# Substitutions in a minibinder against a Citrobacter rodentium prophage protein

The surface this binder covers on the Citrobacter rodentium prophage protein combines helices, a connecting loop and a pair of strands. It offers hydrophobic side chains, exposed backbone and scattered charges to a minibinder of 93 residues.

Target sequence: MITPKEAEKRTREIVAEYISVCGCENPNHIRQVLIKLISMASHAIVATNGLDQAIYALHATSDHLRKLPPLYELEITEEGHVRIIGVSRH

Starting binder: SELVERVFERSASFLSGQSKVFRRAFRELAEDFFEENKGTDPEELIELLVAVVKAALEIAKAIILISGKEITVGELMRKLRELVERARRRLQQ

The predicted pose of the binder on its target:
């Protein structure tokens, strides 16, 4: 059984690769393909743990999203690195 | 070159803070694009490049945020060229 930290790392890699192979051309395409992913993952929870557990998981995720959405900006360095940086909200 | 300057002017809100490495690479791409598409209304080409570079930067941000890994300017430019080519084909339909 992998650890939660290992699971998070693998999930990040899988989701990034999924978006990359979908041929997204704009942020709306990213939203569309991620909605498909959310739907399929939720159905898998229904199949393995029942509807109530899937709804609970979605509700808990929704609650976390409402609390403190992060602010991120893109930074492109003179060395040719493209990264994100966190920006404090006012 | 005047057309390229108009692209940068209309993209200032999301390009003005970017490195000279990226801005130079995008300028070269834009110059080639205008040269290759002289038969098309320049305003349409400007709008296309502004939309595509903005989209490329937003997609890069999403990928980096999700993966937790930075990318290179080369990888960003590869995606940008892909998006420009797809958009160019749509102009010709």
């Amino acid at each position: 059984m992998i650890t939660p930290k290992e699971a998070e790392k693998r999930t990040r890699e899988i989701v990034a690769e999924y978006i990359s192979v979908c041929g997204c051309e704009n942020p709306n395409h990213i939203r569309q393909v991620l909605i498909k992913l959310i739907s399929m993952a939720s159905h898998a929870i229904v199949a393995t743990n029942g509807l109530d557990q899937a709804i609970y998981a979605l509700h808990a995720t929704s609650d976390h999203l409402r609390k403190l959405p992060p602010l991120y900006e893109l930074e492109i360095t003179e060395e040719g690195h493209v990264r994100i940086i966190g920006v404090s909200r006012h | 070159s005047e057309l390229v300057e108009r692209v940068f002017e209309r993209s200032a809100s999301f390009l003005s803070g970017q490195s000279k490495v990226f801005r130079r690479a995008f300028r070269e791409l834009a110059e080639d694009f205008f040269e290759e598409n002289k038969g098309t209304d320049p305003e349409e080409l400007i709008e296309l490049l502004v939309a595509v570079v903005k989209a490329a930067l937003e997609i890069a941000k999403a990928i980096i945020l999700i993966s937790g890994k930075e990318i290179t300017v080369g990888e960003l430019m590869r995606k940008l060229r892909e998006l420009v080519e797809r958009a160019r084909r749509r102009l010709q339909q």

The binder's third helix lies between the target's helices and strands. The segment after it forms backbone hydrogen bonds with target Gly80 and Val82, the fourth helix reaches target Glu25, and the region around binder Ser19 meets target Ile76, Thr77 and Glu78.

All structures and outcomes here come from computational prediction and assessment of the interface, not from measurement. Each mutant is compared with the parent, the best design so far, which stays the same unless a replacement is stated.

## K61F/G68D/L76W

Q: What does K61F/G68D/L76W do to the starting design?

A: Predicted affinity falls sharply. In the parent, binder Lys61 lies against target Leu74 and Ile84, Gly68 grazes target Arg12, and Leu76 meets target Val82. The mutant cannot be placed reliably, so its contacts are unknown. The bulky rings may crowd the strands, but no substitution is tested alone.

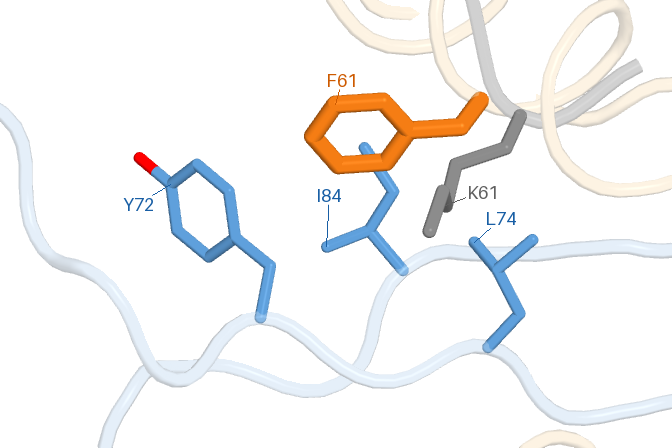
K61F beside target Tyr72, Leu74 and Ile84, with the old side chain gray, the new one orange and target residues blue. In every panel, a dashed line is a polar contact in that particular model; the discussion ignores those that don't recur across predictions.

## K61Y/K69R/L83M

Q: How does K61Y/K69R/L83M fare?

A: It brings a large predicted loss. Binder Lys69 originally forms a salt bridge with target Glu13, and Leu83 touches target Glu25. Both replacements are fairly conservative, which casts suspicion on the ring replacing Lys61, although no dependable binding arrangement emerges to check this.

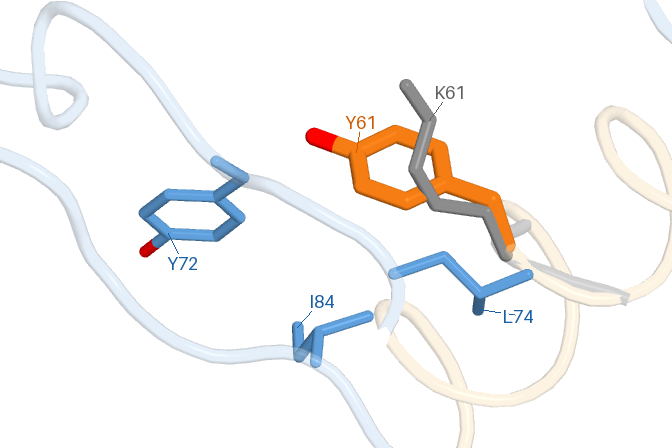
K61Y with target Tyr72, Leu74 and Ile84.

## Q18H/S19H/V73A

Q: What follows from Q18H/S19H/V73A?

A: Predicted affinity decreases. Binder His19 still touches the target but lacks serine's hydrogen bonds to the backbone of target Ile76 and Thr77. His18 only brushes Ile76, and binder Lys20 and Val21 let go of target Glu78. Ala73 keeps the backbone bond to target Gly80, so a disturbed binder loop seems the likelier cause.

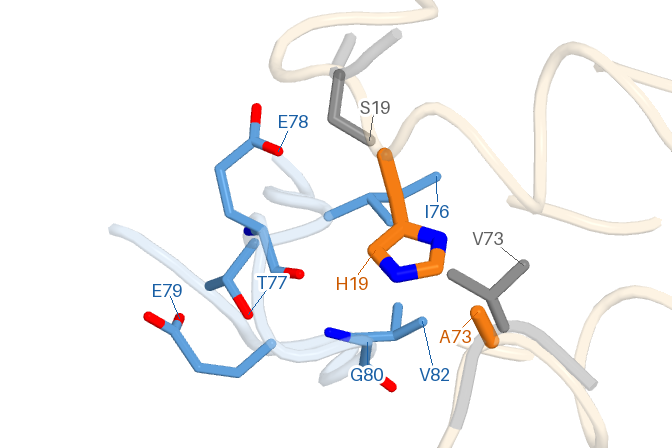
S19H and V73A near target Ile76, Thr77, Glu78 and Gly80.

## I71M

Q: What is the effect of I71M?

A: It is predicted to be harmless, with no clear gain, and is not kept. Methionine loses isoleucine's packing against target Val82 but preserves their backbone hydrogen bond, suggesting that the main chain matters more at this loop position.

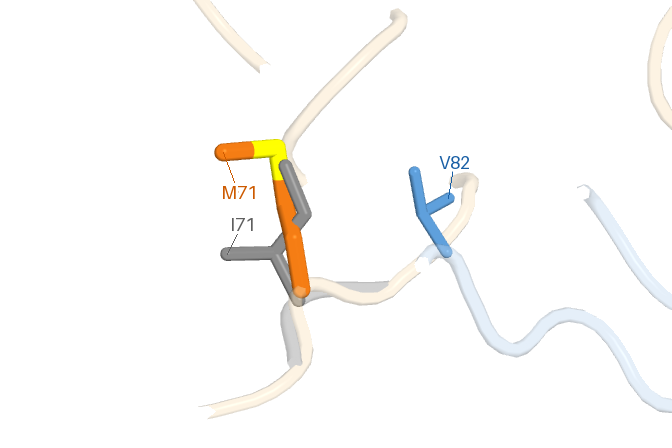
I71M beside target Val82.

## V21I/I71N/L76A

Q: How does the binder respond to V21I/I71N/L76A?

A: Predicted affinity drops steeply, and the binder's placement becomes uncertain. In the parent, binder Val21 touches target Glu78, while Ile71 and Leu76 both cover target Val82. Making one polar and shortening the other could strip that hydrophobic cover and weaken the binder's own core.

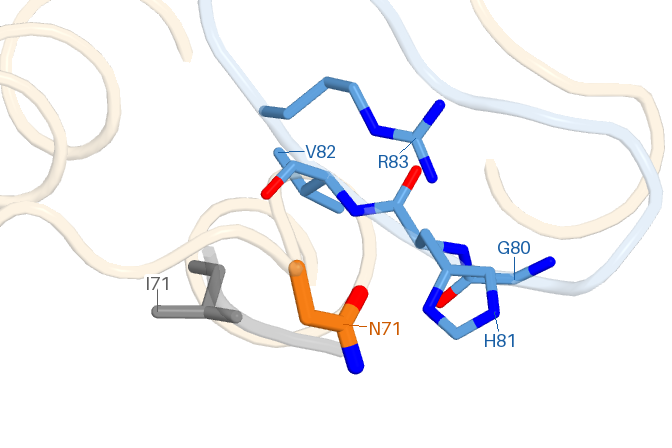
I71N, laid onto the parent's pose, with target Gly80, His81, Val82 and Arg83.

## K79Y

Q: What happens with K79Y in the fourth helix?

A: The substitution is predicted to be harmful. Like the lysine, binder Tyr79 hydrogen-bonds to the backbone of target Cys24, so the contacts do not explain the result. Perhaps a positive charge suits the neighborhood of target Glu25 better than a ring.

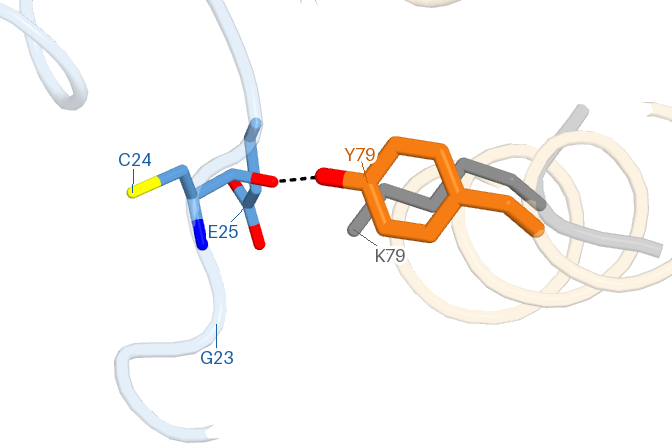
K79Y with target Gly23, Cys24 and Glu25.

## V21F/A62F/L83I

Q: Where does V21F/A62F/L83I leave the design?

A: The result is a predicted loss. Binder Phe62 reaches target Ile19, Ile30 and Leu34, where alanine only skimmed Ile30. However, Phe21 loses target Glu78, Ile83 loses target Glu25, and binder Gln18 and Ser19 shed contacts with the strand. Any benefit from the new hydrophobic packing appears to be outweighed.

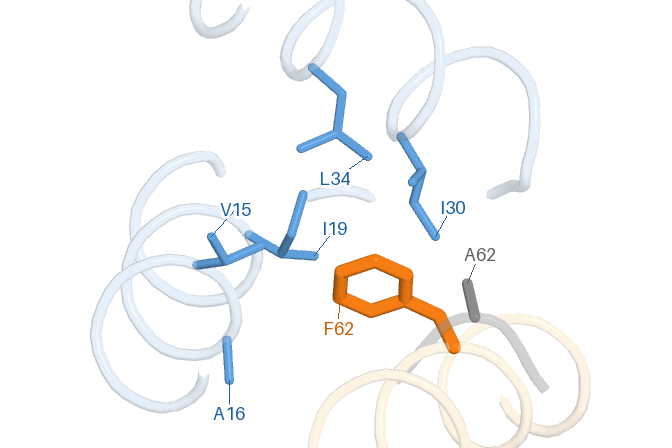
A62F among target Val15, Ala16, Ile19, Ile30 and Leu34.

## S19P/S67T/L83V

Q: What comes of S19P/S67T/L83V?

A: Predicted affinity rises, and this mutant becomes the parent. Binder Pro19 trades serine's hydrogen bonds for packing along target Ile76, Thr77 and Glu78, possibly stiffening its loop. Thr67 stays marginal to the interface, and Val83 loses target Glu25. Binder Val21 and Ala55 gain contacts, while Lys20 and Lys79 lose hydrogen bonds. Binder Lys61 bonds to the backbone of target Tyr72, but also does so in several discarded mutants. No single substitution can take the credit.

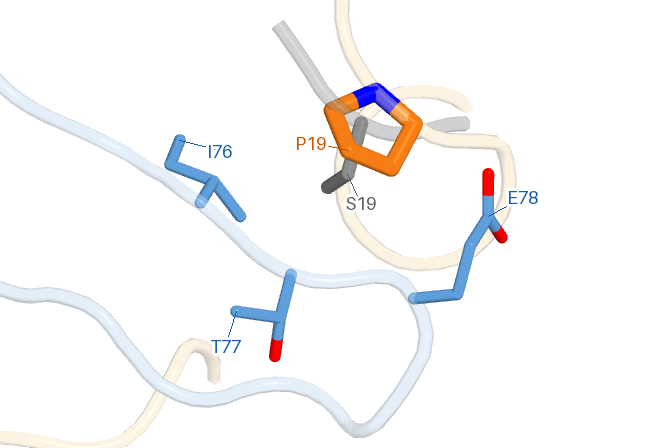
S19P beside target Ile76, Thr77 and Glu78.

## L57I/L65F/R86K

Q: How does L57I/L65F/R86K compare with this parent?

A: Predicted affinity decreases greatly. Binder Ile57 still meets target Leu74, and Phe65 retains leucine's contacts with target Arg12, Tyr72 and Ile84. Lys86 touches target Glu25 but loses arginine's salt bridge. That missing bridge may contribute, as may a poorer fit of the reshaped hydrophobic residues.

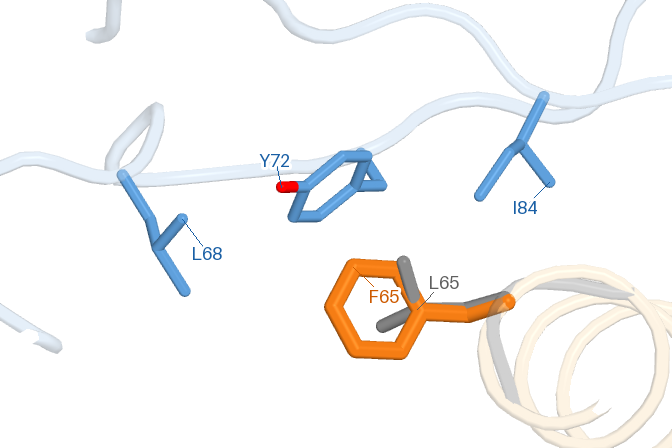
L65F with target Leu68, Tyr72 and Ile84.

## V21E/E58V/V73W

Q: What does V21E/E58V/V73W change?

A: It is predicted to be very harmful, and no trustworthy complex results. The parent's Val21 touches target Glu78 and Gly80, its Glu58 meets target Pro27, and its Val73 sits against Gly80. Glutamate could repel Glu78, and tryptophan could obstruct the close backbone approach to Gly80.

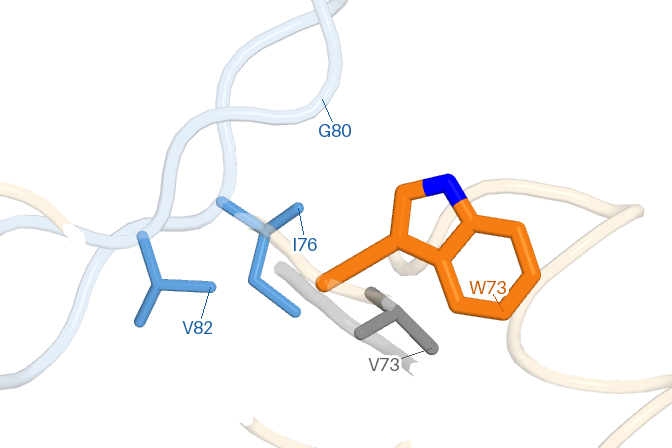
V73W near target Ile76, Gly80 and Val82.

## I66V

Q: What about I66V in the third helix?

A: Predicted affinity increases, and I66V is carried forward. Valine keeps the backbone hydrogen bond to target Arg12 and the packing against target Arg12, Val15 and Ala16. The unchanged contacts offer no explanation, though a side chain one carbon smaller may sit more comfortably against the target helix.

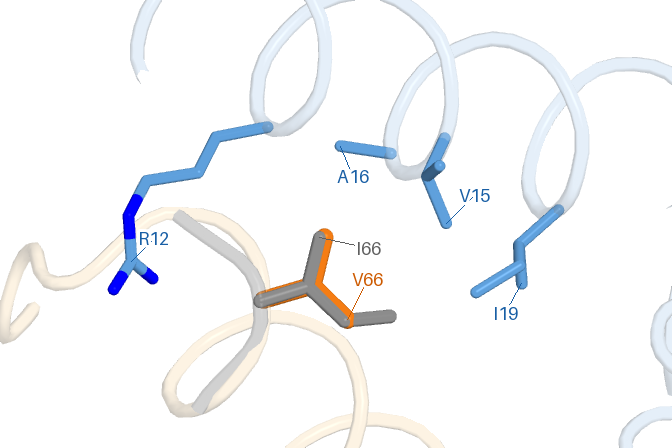
I66V against target Arg12, Val15, Ala16 and Ile19.

## F22P/A62Q/I71N

Q: What is the outcome of F22P/A62Q/I71N?

A: There is a large predicted loss, with the binding geometry left unresolved. In the parent, binder Phe22, Ala62 and Ile71 touch target Ile76, Ile30 and Val82, respectively. Proline could disrupt the second helix, while the two amides would bring polar groups to hydrophobic partners.

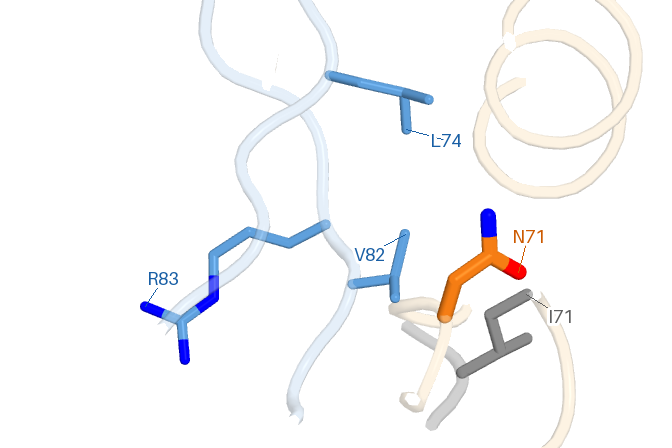
I71N, laid onto the parent's pose, with target Leu74, Val82 and Arg83.

## D41P

Q: How does the loop substitution D41P turn out?

A: Predicted affinity falls. Neither aspartate nor proline at this binder position makes lasting contact with the target, so the interface gives no reason. An indirect effect on the loop and adjoining helices is possible.

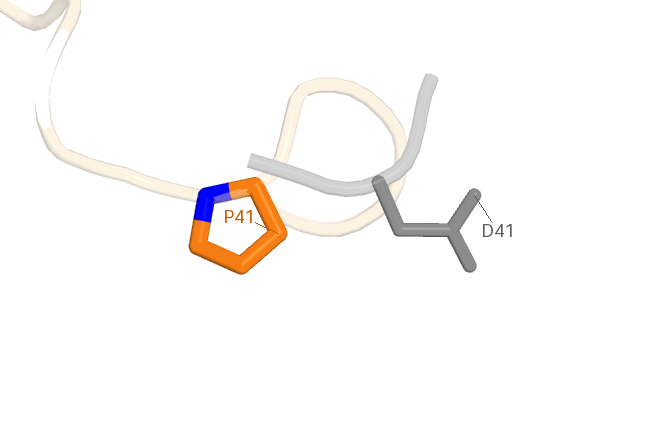
D41P, with no target residue close enough to be drawn.

## Q18P/V73N/L76F

Q: What results from Q18P/V73N/L76F?

A: Predicted affinity falls a long way. Binder Pro18 loses a faint contact with target Ile76, while Phe76 still meets target Val82. Asn73 exchanges the backbone bond with target Gly80 for one to His81. Binder Lys61 also loses its bond to target Tyr72, and Glu70 its salt bridge to target Arg83, suggesting a shift along the strands.

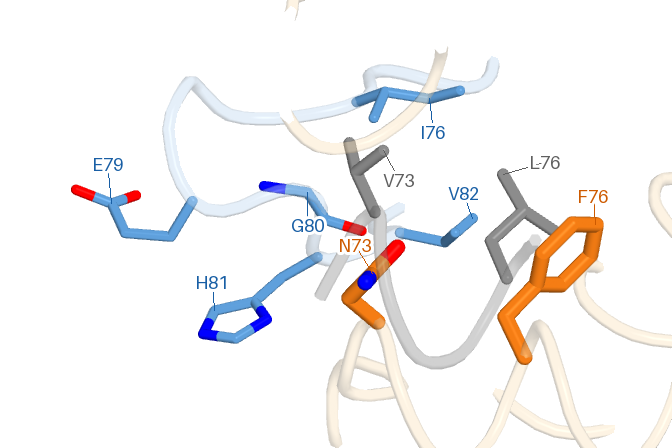
V73N and L76F near target Ile76, Gly80, His81 and Val82.

## K20E/A55G/A56G

Q: How does K20E/A55G/A56G affect the design?

A: The combination is predicted to be helpful and becomes the parent. Binder Glu20 gives up lysine's slight contact with target Glu78. Gly55 skims target Glu25 and Asn26 as alanine did, Gly56 now grazes Glu25, and binder Val83 gains packing against it. Removing two methyl groups may let this target loop settle closer, although the substitutions are not separated.

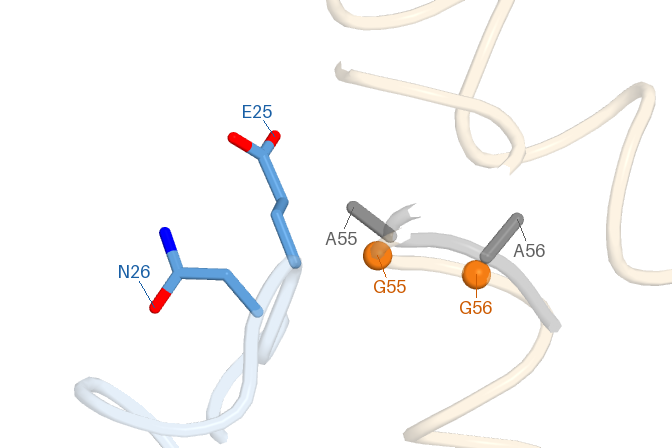
A55G and A56G beside target Glu25 and Asn26.

## P19E/K61V/I71L

Q: What does the model make of P19E/K61V/I71L?

A: Predicted affinity decreases sharply. Binder Glu19 leaves target Ile76, Thr77 and Glu78, perhaps repelled by the last. Val61 keeps most of lysine's packing but loses target Glu73 and the hydrogen bond to Tyr72. Leu71 holds target Val82 only through backbone, and binder Glu70 loses its salt bridge. New contacts from binder Phe14 and Leu15 apparently cannot compensate.

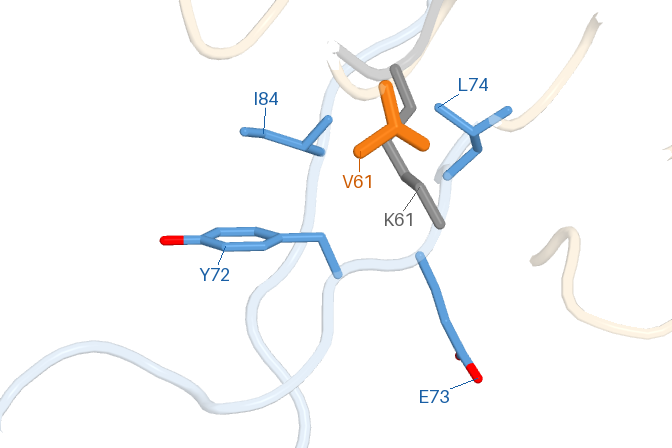
K61V with target Tyr72, Glu73, Leu74 and Ile84.

## P19H/E58K/V73N

Q: What happens under P19H/E58K/V73N?

A: The mutant shows a large predicted loss. Binder His19 keeps target Thr77 and Glu78 but loses Ile76. Lys58 still touches target Pro27 despite the reversed charge, and Asn73 retains the backbone bond to target Gly80. These small contact changes do not account for the size of the loss.

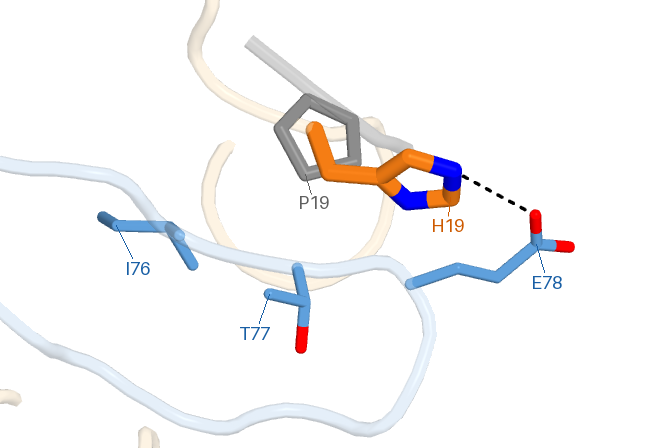
P19H beside target Ile76, Thr77 and Glu78.

## I63M/L65P/R86K

Q: How does I63M/L65P/R86K perform?

A: It is predicted to be strongly harmful. Binder Met63 preserves contact with target Ala16 and Ile19, but Pro65 loses target Tyr72 and may distort the third helix. Binder Val66 stops packing against target Arg12. Lys86 again lacks the salt bridge to target Glu25, and binder Val83 also loses that residue.

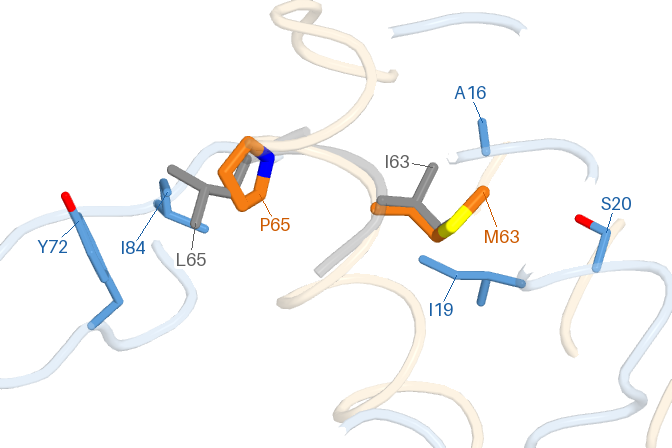
I63M and L65P with target Ala16, Ile19, Ser20, Tyr72 and Ile84.

## What this target wants

The best design combines S19P/K20E/A55G/A56G/I66V/S67T/L83V. Its predicted affinity is far above that of the start, and its interface is modelled with confidence.

Final binder: SELVERVFERSASFLSGQPEVFRRAFRELAEDFFEENKGTDPEELIELLVAVVKGGLEIAKAIILVTGKEITVGELMRKLREVVERARRRLQQ

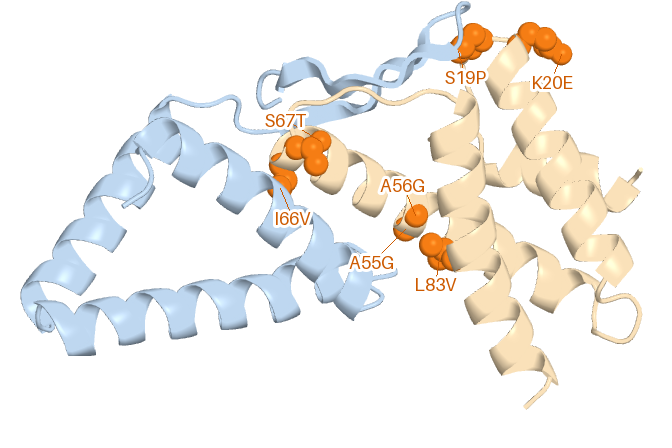
The final complex, with the target pale blue, the binder pale orange and the side chains that differ from the start as orange spheres.

The predictions favor an aliphatic face on the binder's third helix. Ile59, Ile63 and Val66 cover target Ile30, Ile19 and Val15, while Leu57, Ile64 and Leu65 meet the strands at target Leu74, Val82, Ile84 and Tyr72. The preference for valine over isoleucine at binder position 66 is the only gain isolated to one substitution. Glycines at 55 and 56 appear to suit the nearby target loop.

Along the strands, the predictions favor backbone pairing from binder positions 71 and 73 to target Val82 and Gly80, with isoleucine or methionine at 71. Binder Pro19 and Phe22 cover target Ile76. The main polar links run from binder Lys61 to target Tyr72, Glu70 to target Arg83, and Arg86 and Arg90 to target Glu25.

In the binder, the predictions argue against Tyr79 and Pro41, each tested alone. They also disfavor replacing Lys61, Leu76 or Arg86, putting asparagine at 71 or 73, and adding prolines within helices, though that evidence comes only from combined substitutions.